# Nanobody design against a quercetin dioxygenase-like cupin protein

The target was a quercetin dioxygenase-like cupin family protein from Actinomycetes.

Target sequence: MAVVRATAEPVEMHGFRFTPLASPSRGTTTLAMWTVTAPPGASSPRHSMTEEEVLLVQRGRVVAHVGDASWELAAGDGVVVPPGEEFLLDNPFDEPADLLACTTAGMRARVGGAEITPPWAL

Starting nanobody, numbered sequentially along the chain: QVQLQESGGGLVQAGGSLRLSCAASGRTSSTKSIGWFRQAPGKEREFVATVFLKIPMEVYADFVKGRFTLSRDNAKNMVYLQMNSLKPEDTAVYYCGAANRNLWLNREEEYDYWGQGTQVTVSS

All structures and outcomes here were computed predictions, and none was measured in the lab.

Step 1. F52L replaced the binder's Phe52, a CDR2 residue that rested against the target's Met13. Predicted affinity decreased sharply, and the starting design remained the current lead. The model could not place the variant reliably. Aromatic rings pair well with methionine, and leucine probably could not reproduce that broad, flat contact.

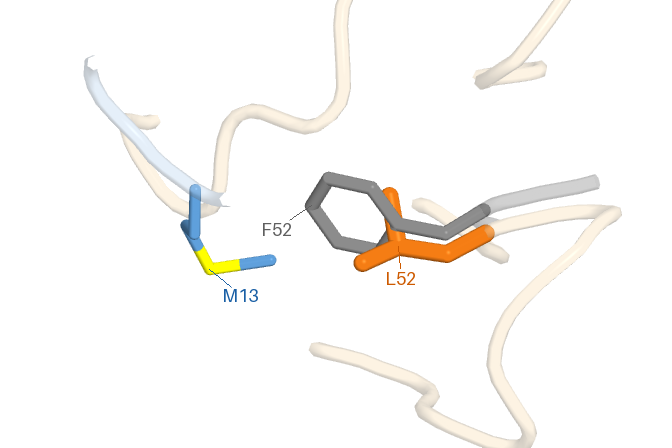
F52L beside the target's Met13, with the old side chain in gray, the new one in orange and target residues in blue. These views use one predicted model apiece and draw its polar contacts as dashes; a bond that most other predictions lack is treated as absent in the text.

Step 2. W104N changed the binder's Trp104 in CDR3, which touched the target's Met13, Pro45, Val111, Ile116 and Trp120 and hydrogen-bonded to His14 through its backbone. The modelled interaction got much weaker, and the change was dropped. No dependable binding mode emerged, probably because a small polar amide could not fill the largely hydrophobic pocket that had held the indole.

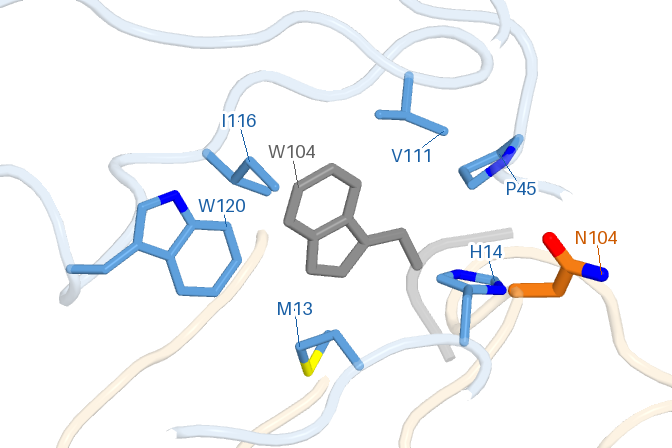
W104N laid onto the earlier pose, among the target's Met13, His14, Pro45, Val111, Ile116 and Trp120.

Step 3. V59Y altered the binder's Val59, in CDR2, which lay against the target's Ile116. The variant underperformed in silico and was set aside. Its position on the target was uncertain. Valine and isoleucine make a compact nonpolar pair, and tyrosine may have been too large for the space.

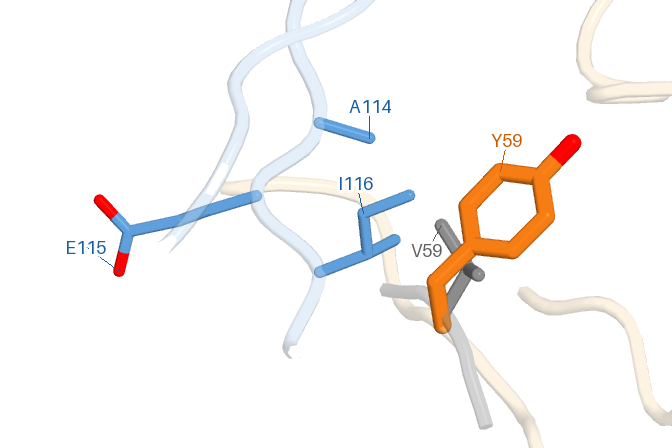
V59Y near the target's Ala114, Glu115 and Ile116.

Step 4. I55F put a ring in place of the binder's Ile55, a CDR2 residue touching the target's Val11, Met13 and Pro119. This was predicted to impair binding and was not kept. Phe55 reached the same residues, while the binder's framework Asp62 no longer sat snugly against the target's Gly113. The larger side chain may have shifted the binder, but the local contacts did not explain the loss.

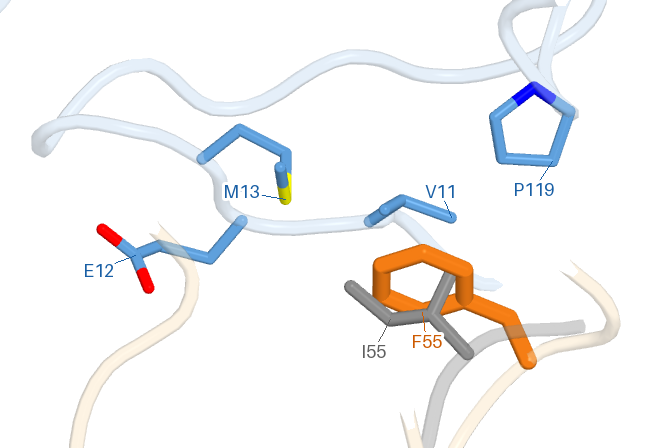
I55F with the target's Val11, Glu12, Met13 and Pro119.

Step 5. F52N swapped the binder's ring beside the target's Met13 for a polar amide. The variant was less likely to bind, by the model, so Phe52 stayed. Asn52 made no lasting contact, although the backbone of the binder's Leu105 gained a hydrogen bond to the target's His14. Losing the ring was the likely cost. Since asparagine did less harm than leucine, hydrophobicity alone did not seem to be what the position needed.

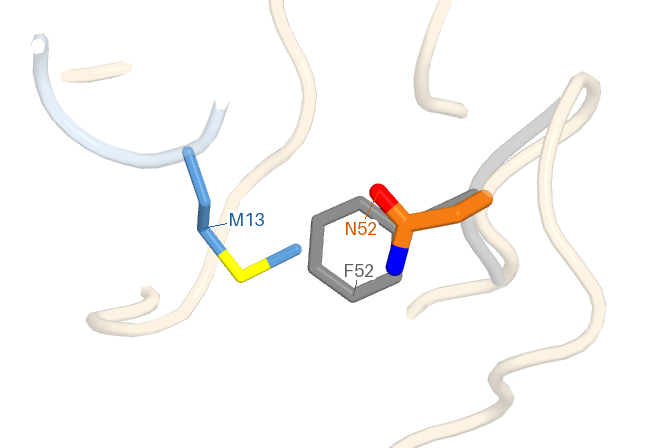
F52N next to the target's Met13.

Step 6. V59R introduced a positive charge where the binder's Val59 met the target's Ile116. Predicted affinity fell steeply, and the change was discarded. The model found no convincing arrangement for the complex. As with tyrosine, size may have been the problem, perhaps compounded by placing a charge against a nonpolar side chain.

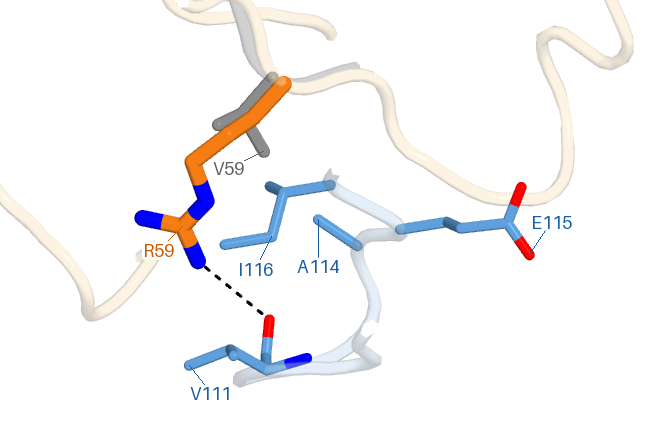
V59R near the target's Val111, Ala114, Glu115 and Ile116.

Step 7. N102D changed the binder's Asn102 in CDR3, which hydrogen-bonded to the backbone of the target's Glu12, touched Met13 and formed a backbone-to-backbone hydrogen bond with His14. The variant underperformed badly in silico and was rejected. It had no well-defined placement. Aspartate has nearly the same shape as asparagine, but its side chain cannot donate a hydrogen bond, and its charge may also have been repelled by Glu12.

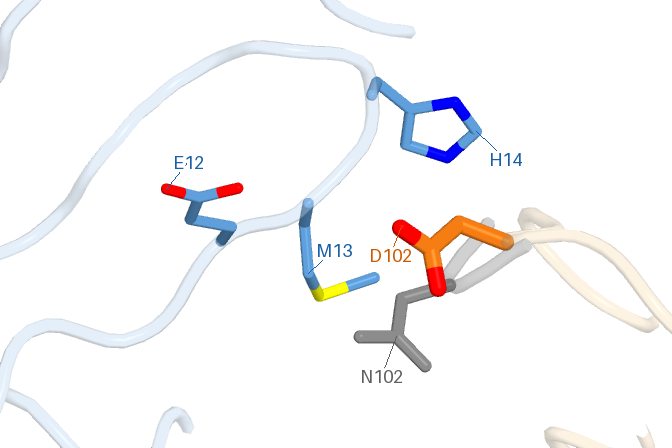
N102D beside the target's Glu12, Met13 and His14.

Step 8. K32Y replaced the binder's Lys32 in CDR1, which only grazed the target's Glu12. The modelled interaction got weaker, and lysine was retained. The variant's orientation on the target was unresolved. Such a faint contact explained little, though a positive charge near the glutamate may have helped even without close pairing.

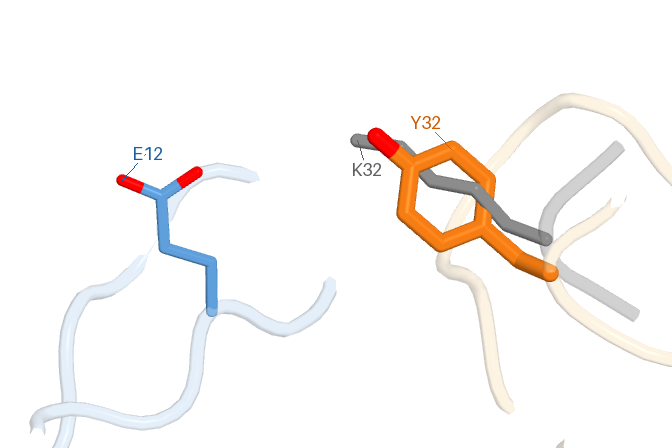
K32Y near the target's Glu12.

Step 9. N102Y put an aromatic side chain where the binder's Asn102 ran along the target's Glu12, Met13 and His14. By the model, binding became far less likely, and the current lead stood. No trustworthy complex was obtained. Tyrosine can donate a hydrogen bond, but its hydroxyl probably lay too far out to replace the short amide.

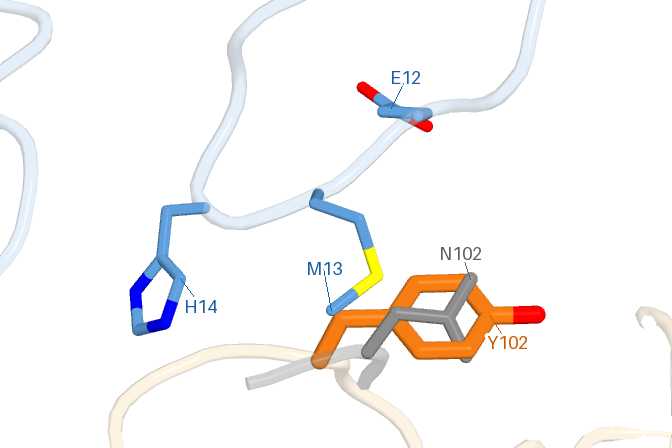
N102Y laid onto the earlier pose, with the target's Glu12, Met13 and His14.

Step 10. L105G removed the side chain of the binder's Leu105, a CDR3 residue leaning on the target's Pro45. Predicted affinity decreased, so the change was not carried forward. Gly105 had no consistent partner, while the binder's Phe47 and Asn106 both came against the target's Ala114. The interface seemed to have rearranged without making up for the leucine's nonpolar surface.

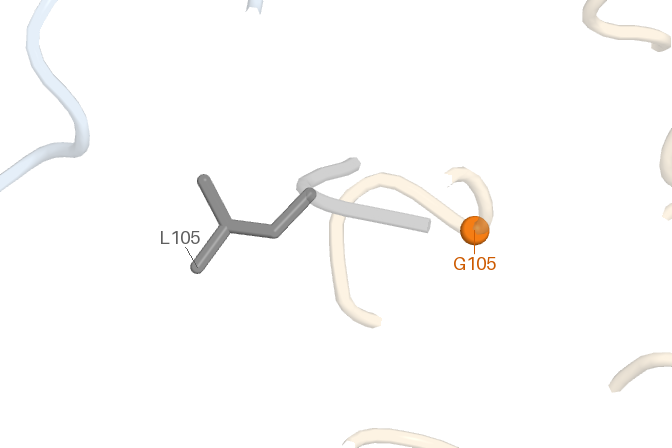
L105G with the old binder laid onto the new pose and no target residue close enough to draw.

Step 11. F52P placed proline at the binder's CDR2 contact with the target's Met13. It was predicted to impair binding severely and was dropped. The model did not settle on a binding mode. Besides removing the aromatic ring, proline restricts the backbone and may have distorted the start of the loop.

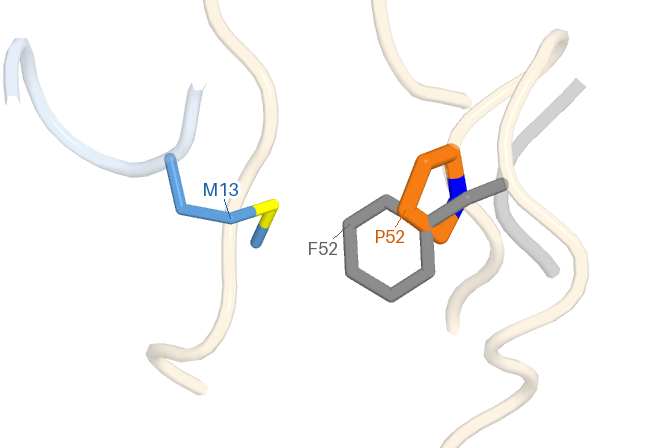
F52P beside the target's Met13.

Step 12. N102G stripped the side chain from the binder's Asn102, which had bonded to the backbone of the target's Glu12. The modelled interaction weakened greatly, and Asn102 stayed. The variant could not be positioned with any certainty. Glycine adds neither bulk nor charge, which suggested that the amide itself mattered, although extra loop flexibility may have contributed.

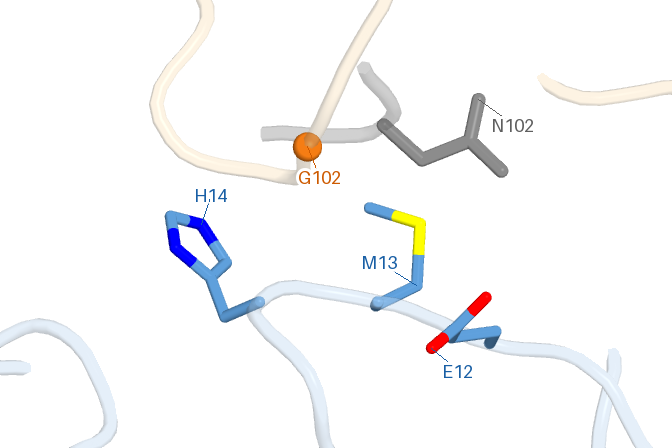
N102G laid onto the earlier pose, by the target's Glu12, Met13 and His14.

Step 13. W104's neighborhood in the binder's CDR3 received another indole with N102W, which replaced the asparagine lying along the target's Glu12 to His14. The variant fell far behind the current lead in silico and was not adopted. Its placement was unreliable. Like the other replacements, tryptophan presumably could not offer a hydrogen-bond donor at the right distance from the target's backbone.

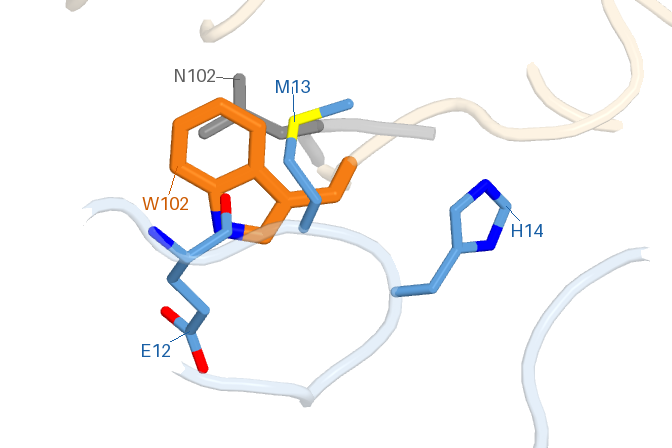
N102W laid onto the earlier pose, with the target's Glu12, Met13 and His14.

Step 14. V was substituted for the binder's Phe52, the partner of the target's Met13, in F52V. Predicted affinity dropped sharply, and the starting design was still the current lead. No credible pose resulted. With leucine, proline and valine all faring worse than asparagine, the likely need was for phenylalanine's particular size and shape.

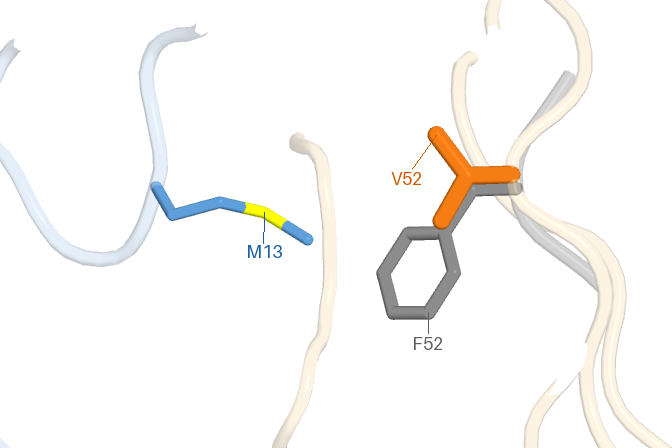
F52V next to the target's Met13.

Step 15. N106G removed the side chain of the binder's Asn106, a CDR3 residue with no persistent target contact. The modelled interaction got stronger, and this variant became the current lead. Gly106 also stayed clear of the target, but the binder's Trp104 gained contact with the target's Ala109, and its Leu105 with Gly112. Glycine permits unusual backbone angles and may have let these neighbors seat more closely.

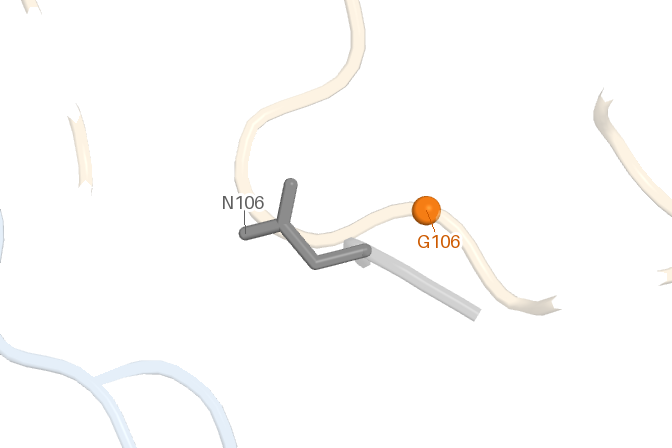
N106G, with no target residue close enough to draw.

Step 16. K32R changed the binder's Lys32, which in the current lead formed a salt bridge with the target's Glu12. Predicted affinity was essentially unchanged, and the N106G design was kept. Arg32 made no stable contact, and the binder's Met57 and Leu105 lost touch with the target's Met13 and Gly112, respectively. The salt bridge therefore looked dispensable. Given the tyrosine result, a nearby positive charge may have been enough.

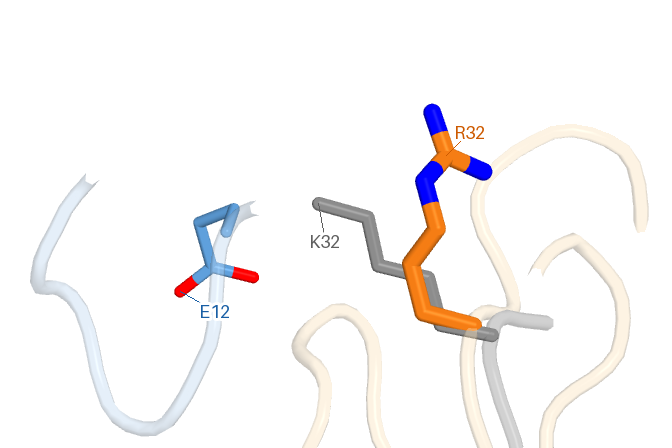
K32R near the target's Glu12.

Step 17. A99M lengthened the binder's Ala99, a CDR3 residue that did not regularly touch the target. The variant outperformed the current lead in silico and took its place, carrying N106G + A99M. Met99 likewise made no sustained contact, and the binder's Leu105 lost its contact with the target's Gly112. The contacts did not account for the gain, though methionine may have supported the loop from within the nanobody.

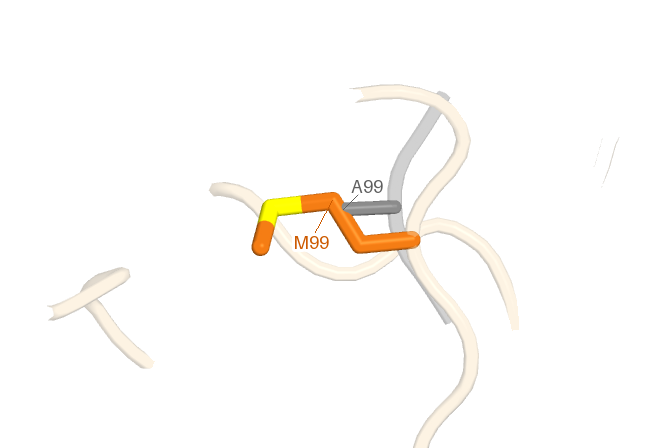
A99M, with no target residue close enough to draw.

Step 18. L105I altered the branching of the binder's Leu105, which by then lay against the target's Val111 and Ala114. The variant was much less likely to bind, by the model, and leucine was kept. No clear binding mode was found. Isoleucine branches closer to the backbone and may have strained the loop. Since it did more harm than glycine had in the starting design, shape seemed to matter as well as nonpolar surface.

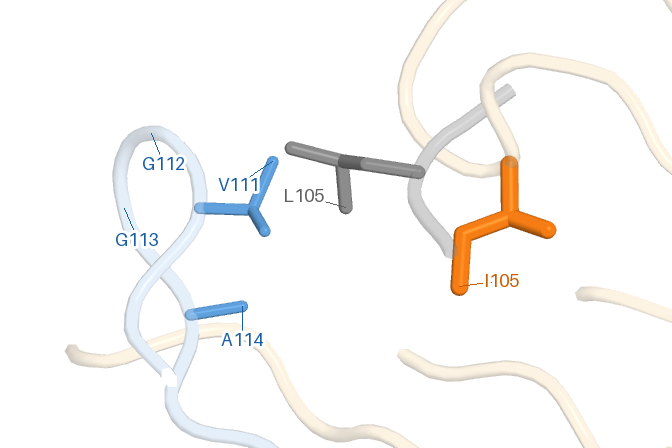
L105I laid onto the earlier pose, near the target's Val111, Gly112, Gly113 and Ala114.

The best design overall carried A99M + N106G. It far outperformed the starting nanobody in silico, and its interface was predicted with confidence.

Final sequence: QVQLQESGGGLVQAGGSLRLSCAASGRTSSTKSIGWFRQAPGKEREFVATVFLKIPMEVYADFVKGRFTLSRDNAKNMVYLQMNSLKPEDTAVYYCGAMNRNLWLGREEEYDYWGQGTQVTVSS

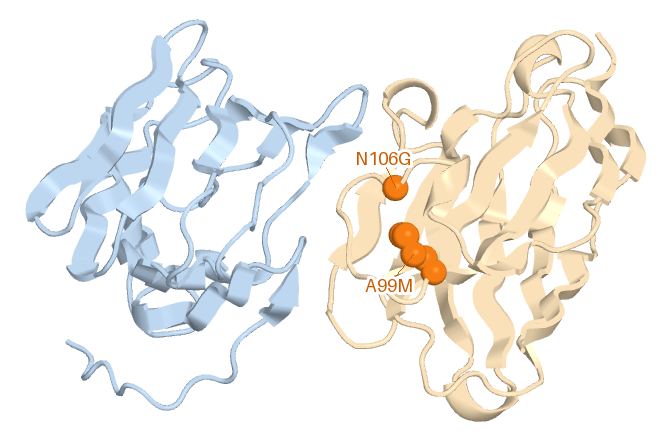
The final complex, with the target in pale blue, the binder in pale orange and the side chains that differ from the start as orange spheres.

Against this target, the predictions favored a large aromatic anchor at binder position 104, where tryptophan sat among the target's Met13, His14, Pro45, His47, Ala109, Val111, Ile116 and Trp120. They also favored the short, neutral amide of binder Asn102 along the target's Glu12 to His14 backbone. Around these, the preferred binder residues were Phe52 on Met13, Ile55 on Val11, compact Val59 on Ile116 and Leu105 on Val111 and Ala114. A positive residue at binder position 32 appeared to suit the target's Glu12. The binder's Met57 and Leu103 added packing, and its Asp62 formed a salt bridge with the target's Arg110, but none of these was varied.

The model disfavored non-aromatic replacements at binder position 52, bulkier side chains at 55 and 59, acidic, aromatic or absent side chains at 102, a small polar residue at 104, and glycine or isoleucine at 105. The predicted gains came from Gly106 and Met99, which suggested keeping the contact residues and adjusting the parts of CDR3 that support them.